The target is a bacterial carbohydrate-binding domain-containing protein, possibly just one domain of it. The site consists of several strands with neighboring loops and short helical stretches.

Target sequence: MAFKVRLFPGAPDYETLHVAKLTCFPLETRDYRPYSQVRICFAADALHLQFLSFESKPLPDSRMEAILQFLDAGPPLRLSLQADGASMASAGDGSEPLDGVLVHTFEGEDLQGVYWGGNIIVSSHILGRCASGFSALPGATFRGNFYKTCENSRRPHYGCFFPADFSLSREDPRNFGEFVVIDY

The binder is a nanobody with this starting sequence: QVQLQQSGGGLVQAGGSLRLSCAASGRTSSINVMGWFRQAPGKEREFVGGILWEGGFTTYADSVRGRFTISRDDAKATVYLQMNSLKPEDTAVYYCATGKSLTSNGLRDKPAIWGQGTQVTVSS

Predicted structure:
Amino acid sequence: MAFKVRLFPGAPDYETLHVAKLTCFPLETRDYRPYSQVRICFAADALHLQFLSFESKPLPDSRMEAILQFLDAGPPLRLSLQADGASMASAGDGSEPLDGVLVHTFEGEDLQGVYWGGNIIVSSHILGRCASGFSALPGATFRGNFYKTCENSRRPHYGCFFPADFSLSREDPRNFGEFVVIDY
Amino acid sequence: QVQLQQSGGGLVQAGGSLRLSCAASGRTSSINVMGWFRQAPGKEREFVGGILWEGGFTTYADSVRGRFTISRDDAKATVYLQMNSLKPEDTAVYYCATGKSLTSNGLRDKPAIWGQGTQVTVSS
Repeated sequence: MAFKVRLFPGAPDYETLHVAKLTCFPLETRDYRPYSQVRICFAADALHLQFLSFESKPLPDSRMEAILQFLDAGPPLRLSLQADGASMASAGDGSEPLDGVLVHTFEGEDLQGVYWGGNIIVSSHILGRCASGFSALPGATFRGNFYKTCENSRRPHYGCFFPADFSLSREDPRNFGEFVVIDY
Repeated sequence: QVQLQQSGGGLVQAGGSLRLSCAASGRTSSINVMGWFRQAPGKEREFVGGILWEGGFTTYADSVRGRFTISRDDAKATVYLQMNSLKPEDTAVYYCATGKSLTSNGLRDKPAIWGQGTQVTVSS
């Protein structure tokens, strides 16, 4: 079943979004499954993504990632945020970070606990360069996944939103699920 | 190259408002993002908010959300910071900045272009 991604004609309202909950940890043997979530939407074709991890004492290289493939067999958009505040936005086979990206990192505590996270906003112009032919209209579909991982030997963990085989690349299309754009 | 010239600022009582301006000159067609940062005495510079030039999408630090608004004038290559409901803890030197991309930890790499700074003082 496709995950629903809202399209807003104007400013987004993150509190009203469907929440992608990262609760699948297929390799976990030490019962470390920090709850993490992603909110994602389009606002006038710009992509908005919020990473949020209720990981109270993260290692600096603990990471959340989104891998989004907008065109069949096309190169993905890659968005990531580490607990130490490092972020990356890139697309295609290029190693260079995308220009025209806003990242706002944060940390805090709410009723669910202590958290870290960030908002990433990618302009529609930049999406057009890495997803030529895709339009974020109601009914449009795309593929991808969200990950919460840490490869640090002190506390390794591998979480995902759609079930994933971590012996494969996180960018392998066999690890992708489906997203659908909605206007409600 | 891009140069940033700031204006506005000053002394205001708590609950008051101020509007800061940051005018870009030079190769303004290369502007992708603009941001506002502030530095209070004895503290590190902190993110206030930012704007993507294309589309005009904004983001704000939690401490100012709902009180501060960033806007732009494309024709003048100018960004504004409208500050409402000011509090004494908003007292700081405010800087505008531009670069290839903006994070709340600063601007991504070379060269980061900063305005000269504008003092804002909020008295109780």

Numbering runs sequentially along each chain rather than by an antibody scheme. All structures and binding effects here are predictions, and experiments might show otherwise. Each mutant is compared with its parent, the best design so far, and substitutions are always in the binder.

The first mutant changes N to K at position 32 in CDR1 and T to S at position 103 in CDR3, which rest against target G100 and V103 respectively. The predicted effect on binding is positive, and this becomes the parent. K32 keeps its contact, S103 loosens, and binder Y60 loses a hydrogen bond to target H104, so the contacts do not explain the gain.

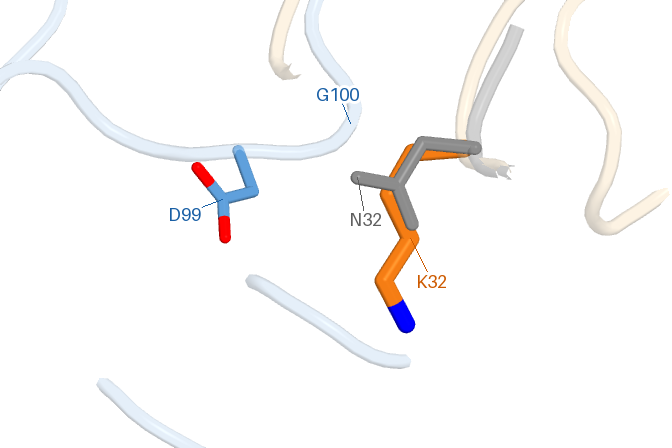
N to K at position 32 beside target D99 and G100, with the old side chain gray, the new orange and the target blue. Dashes in these pictures mark polar contacts in a single prediction; the text goes by what most predictions agree on, which may be fewer bonds.

Next come G to N at position 50 in CDR2 and K to N at position 100 in CDR3. G50 grazes target L102, while K100 lies against target D99 and pairs backbones with G100. The model suggests much lower affinity, and the parent stays. No reliable pose emerges, but losing a positive charge beside an aspartate could contribute.

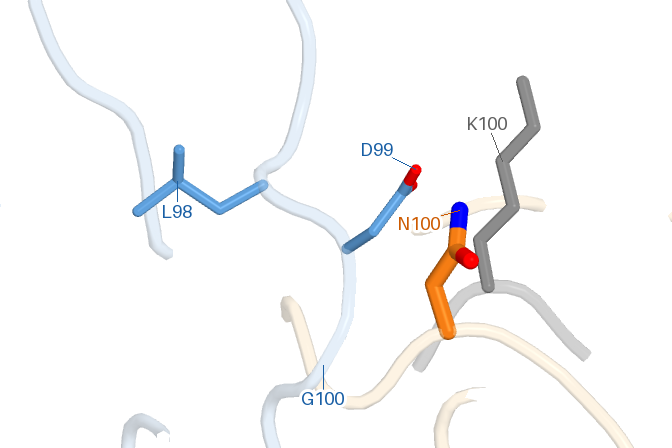
K to N at position 100, overlaid on the parent's pose near target L98, D99 and G100.

Another mutant combines E to L at position 54 in CDR2, which brushes target S123 and H125, with K to H at position 100, beside target D99. It is predicted to be a far worse binder and is dropped. Its placement is uncertain, though histidine, shorter and mostly neutral, may replace lysine poorly.

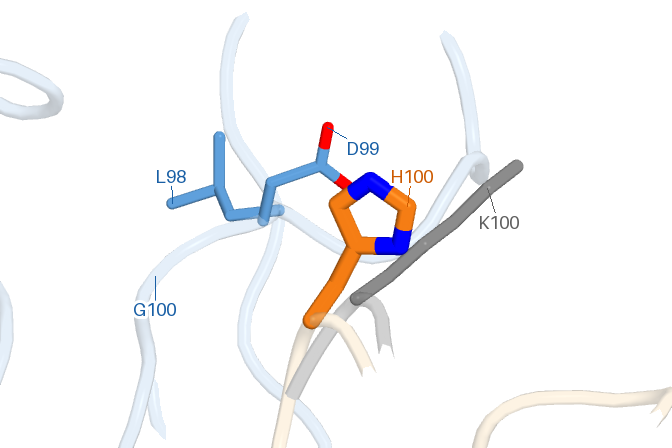
K to H at position 100, overlaid on the parent's pose near target D99 and G100.

In CDR3, S to E at position 101 accompanies S to R at position 103. S101 hydrogen-bonds to the target backbone at L98, G100 and V101, and S103 skims target S87 and V103. The computed verdict is strongly destabilizing for binding, so neither is kept. Both new residues bond to target S87, but the pose shifts and binder F47 and T59 lose target H104. The longer side chains may not fit the original arrangement.

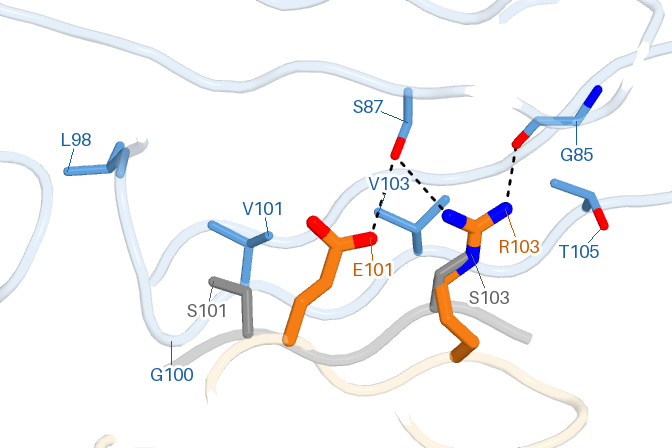
S to E at position 101 and S to R at position 103, with target S87, V101 and V103.

L to V at position 52 is paired with N to S at position 105. L52, in CDR2, sits against target G100, I121 and S123, while N105, in CDR3, lightly meets target D84 to A86 and T105. Scoring predicts poorer binding, and the parent stands. V52 trades target G100 for L102, and S105 bonds to the backbone of target G85. Valine may fill the space less well, but the contacts give no clear cause.

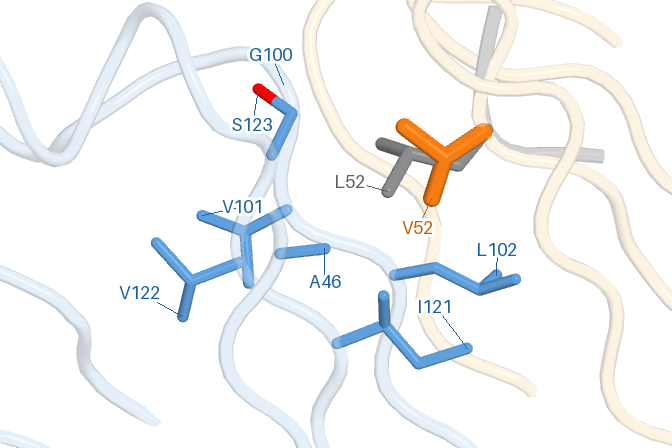
L to V at position 52, with target G100, L102, I121 and S123.

The next substitutions are S to G at position 104 and N to D at the lightly engaged position 105. S104 pairs backbones with target V103, leans on H104 and hydrogen-bonds to T105. The predicted effect on binding is strongly negative, and both are discarded. The pose is unresolved, but glycine lacks serine's hydroxyl, and aspartate might repel target D84.

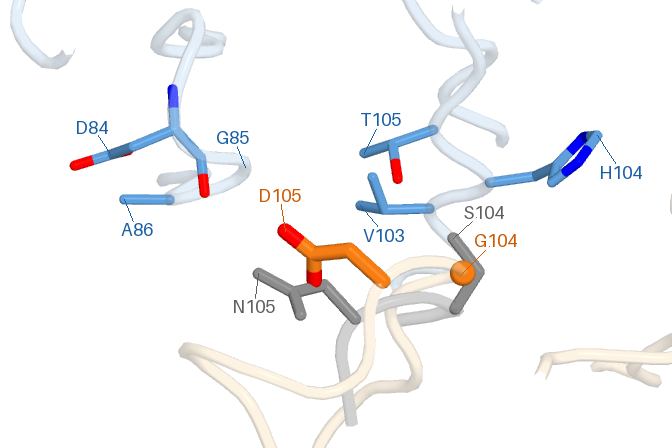
S to G at position 104 and N to D at position 105, with target D84, H104 and T105.

G to V at position 50, close to target L102, comes with S to Q at position 104, which holds target V103 to T105. The model puts affinity far below that of the parent, which stays. With no dependable pose, crowding at either small residue is only a guess.

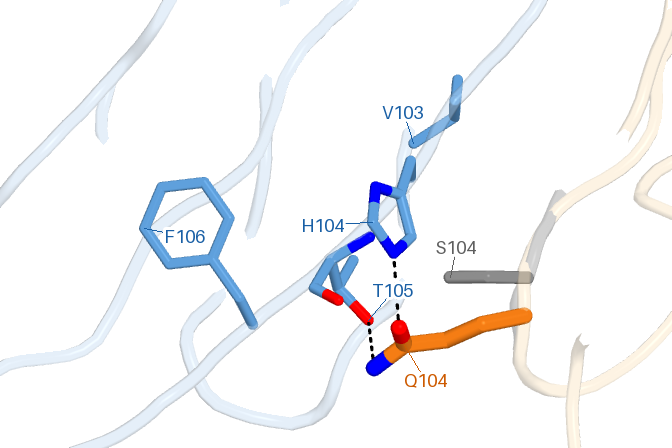
S to Q at position 104, with target V103, H104 and T105.

F to T at position 57 in CDR2 joins S to L at position 103. F57 contacts target P12, H48 and I121, and S103 just reaches target S87 and V103. This is predicted to be a worse binder and is set aside. T57 meets only target A46, L103 rests on target V103, and binder T59 and K100 lose their hold on target H104 and D99 respectively. Threonine probably cannot span the patch the ring covers.

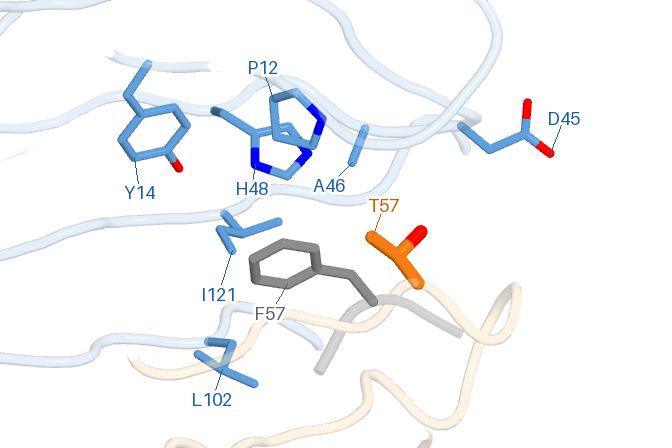
F to T at position 57, with target P12, A46, H48 and I121.

Another mutant has L to W at position 102 and S to T at position 104. Both old residues pair backbones with target V103, and the leucine also bonds to target V101 and touches target L102. The modelled verdict is heavily destabilizing for binding, leaving the parent in place. No trustworthy pose results, though added bulk may disturb the pairing.

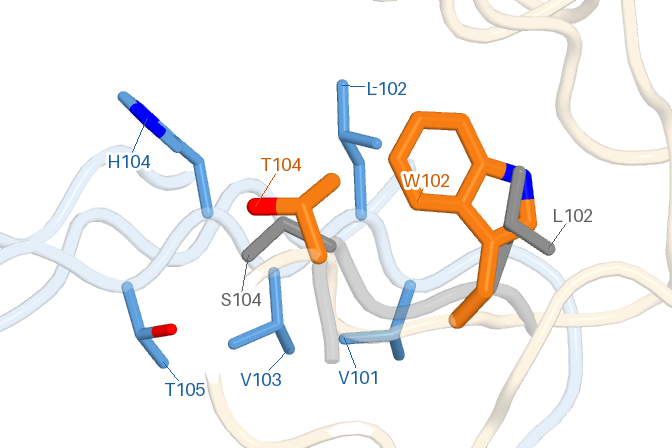
L to W at position 102 and S to T at position 104, along target V101 to T105.

E to M at position 54 comes with S to N at position 103. E54 only brushes target S123 and H125, as S103 does target S87 and V103. Scoring predicts much poorer binding, and neither is retained. The binder cannot be placed reliably, and such light contacts leave the loss unexplained.

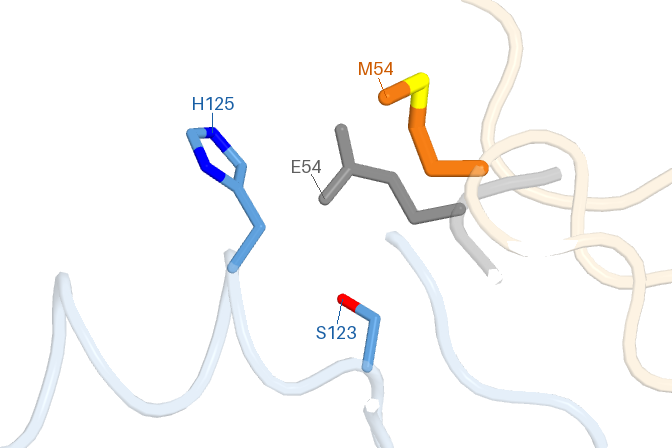
E to M at position 54, overlaid on the parent's pose near target S123 and H125.

Farther along CDR3 are R to V at position 108 and P to N at position 111. R108 grazes target A86, and P111 has no lasting target contact. The predicted effect on binding is positive, making this the parent. Neither new residue steadily touches the target, and binder S101 loses its bond to target G100. The benefit may be indirect, perhaps through loop shape.

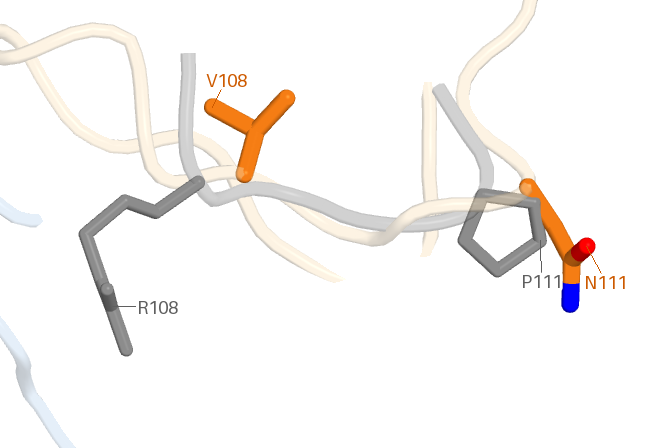
R to V at position 108 and P to N at position 111, with the old binder overlaid on the new pose and no target residue near enough to draw.

L to F at position 102 accompanies L to I at position 107. The first leucine pairs backbones with target V101 and V103, and the second rests on target A86. The model suggests much lower affinity, so the parent stays. F102 keeps the pairing and binder V33 and L52 gain contacts, but I107 scarcely reaches the target and binder T59 loses its bond to target H104. An aromatic ring at 102 may subtly misalign the interface.

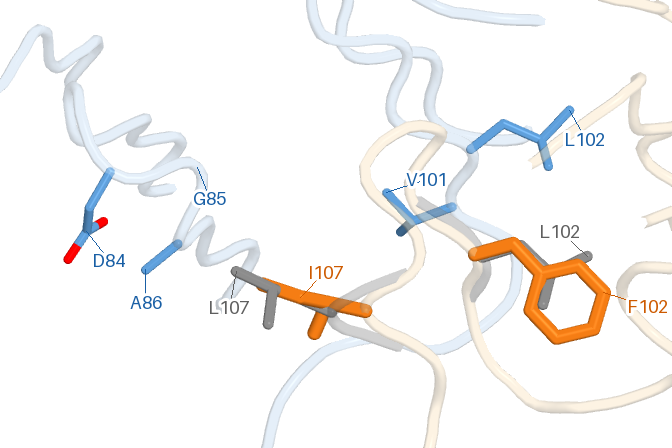
L to F at position 102 and L to I at position 107, with target A86, V101 and L102.

Next are S to D at position 101, which lies against target V101, and N to L at position 105, which bonds to the backbone of target G85. The mutant is predicted to bind far worse and is dropped. Its pose is uncertain. Leucine has no side-chain hydrogen bonding, and an acid at 101 may be costly beside a nonpolar valine.

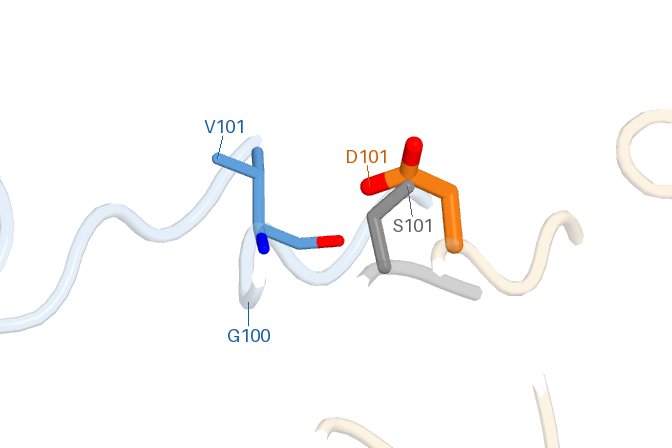
S to D at position 101, with target G100 and V101.

K to R at position 100 is combined with L to I at position 102. K100 touches target D99 and pairs backbones with G100, while binder L102 pairs with target V101 and V103. The computed verdict is stabilizing for binding, and this becomes the parent. R100 forms a salt bridge with target D99, reaches P97 and L98, and adds a backbone bond to V101. I102 keeps its pairing and contacts target L102, though binder F47 leaves target H104. Arginine's reach and isoleucine's preference for strands could both help.

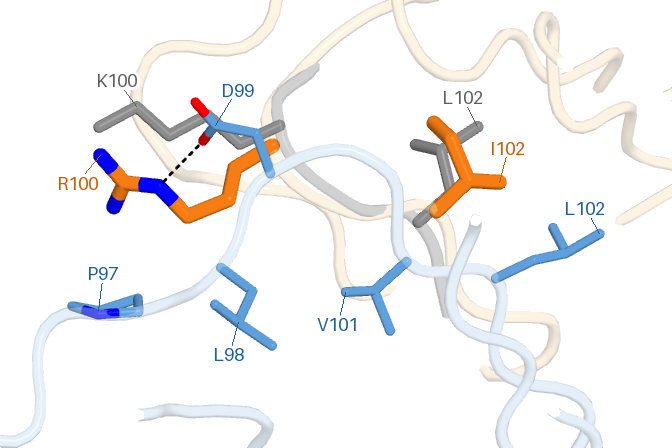
K to R at position 100 and L to I at position 102, with target P97, L98, D99 and L102.

S to Y at position 103 joins S to T at position 104. S103 now rests on target V103, and S104 holds target V103 to T105. Scoring predicts much poorer binding, so neither is kept. Y103 spreads over target M88, P97, V101 and V103, while T104 abandons the backbone pairing for target G85 and S87. The new contacts apparently cannot make up for that loss.

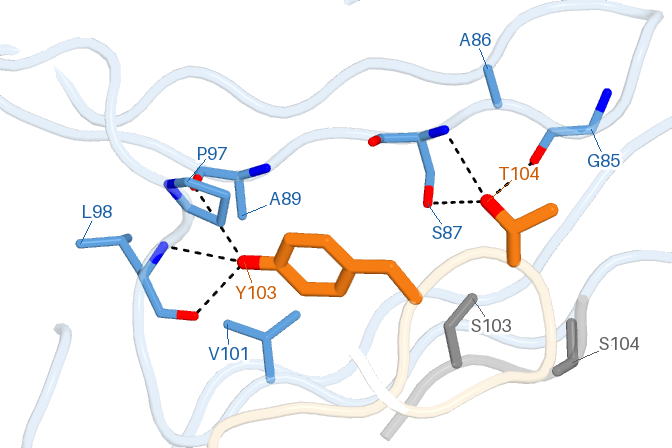
S to Y at position 103 and S to T at position 104 near target G85, S87 and P97, with the old binder overlaid on the new pose.

K to F at position 32 comes with L to Y at position 52. K32 contacts target D99, G100 and H125, and L52 contacts target G100, L102 and I121. The predicted effect on binding is strongly negative, and the parent stands. No convincing pose is found, but the rings may crowd the surface around target G100.

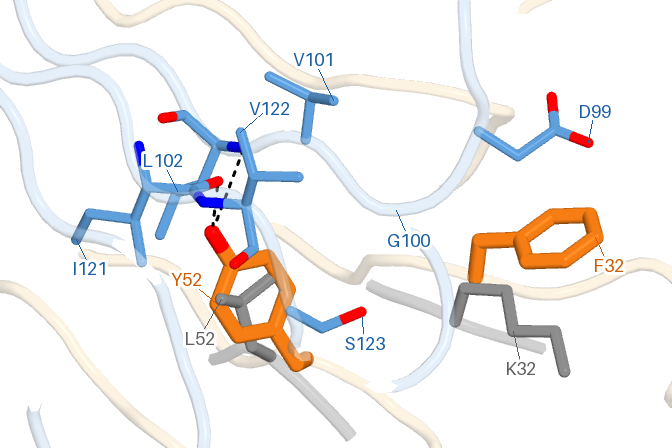
K to F at position 32 and L to Y at position 52, with target D99, G100, L102 and I121.

The best design overall carries K32, R100, I102, S103, V108 and N111. It is predicted to bind far better than the start, with a confidently modelled interface.

Final sequence: QVQLQQSGGGLVQAGGSLRLSCAASGRTSSIKVMGWFRQAPGKEREFVGGILWEGGFTTYADSVRGRFTISRDDAKATVYLQMNSLKPEDTAVYYCATGRSISSNGLVDKNAIWGQGTQVTVSS

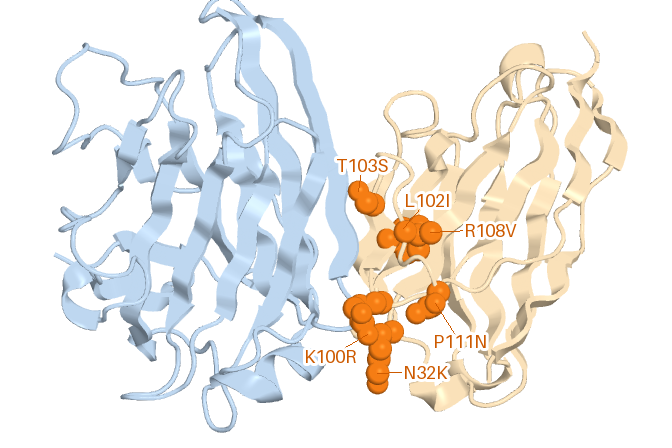
The final complex, with the target pale blue, the binder pale orange and side chains that differ from the start as orange spheres.

Since substitutions come in pairs, preferences at single positions are inferences. The predictions favor a CDR3 whose backbone at 100, 102 and 104 pairs with target G100, V101 and V103. They favor a long positive side chain at binder 100 for target D99, an aliphatic one at 102, and small serines at 101, 103 and 104. In CDR2 they favor keeping L52 and F57 over target L102 and I121, with E54 and T59 hydrogen-bonding to target H125 and H104 respectively. They disfavor binders with acids at 101, aromatics at 102, larger residues at 50 or 103, nonpolar residues at 54, or any of the tried replacements for S104 and N105.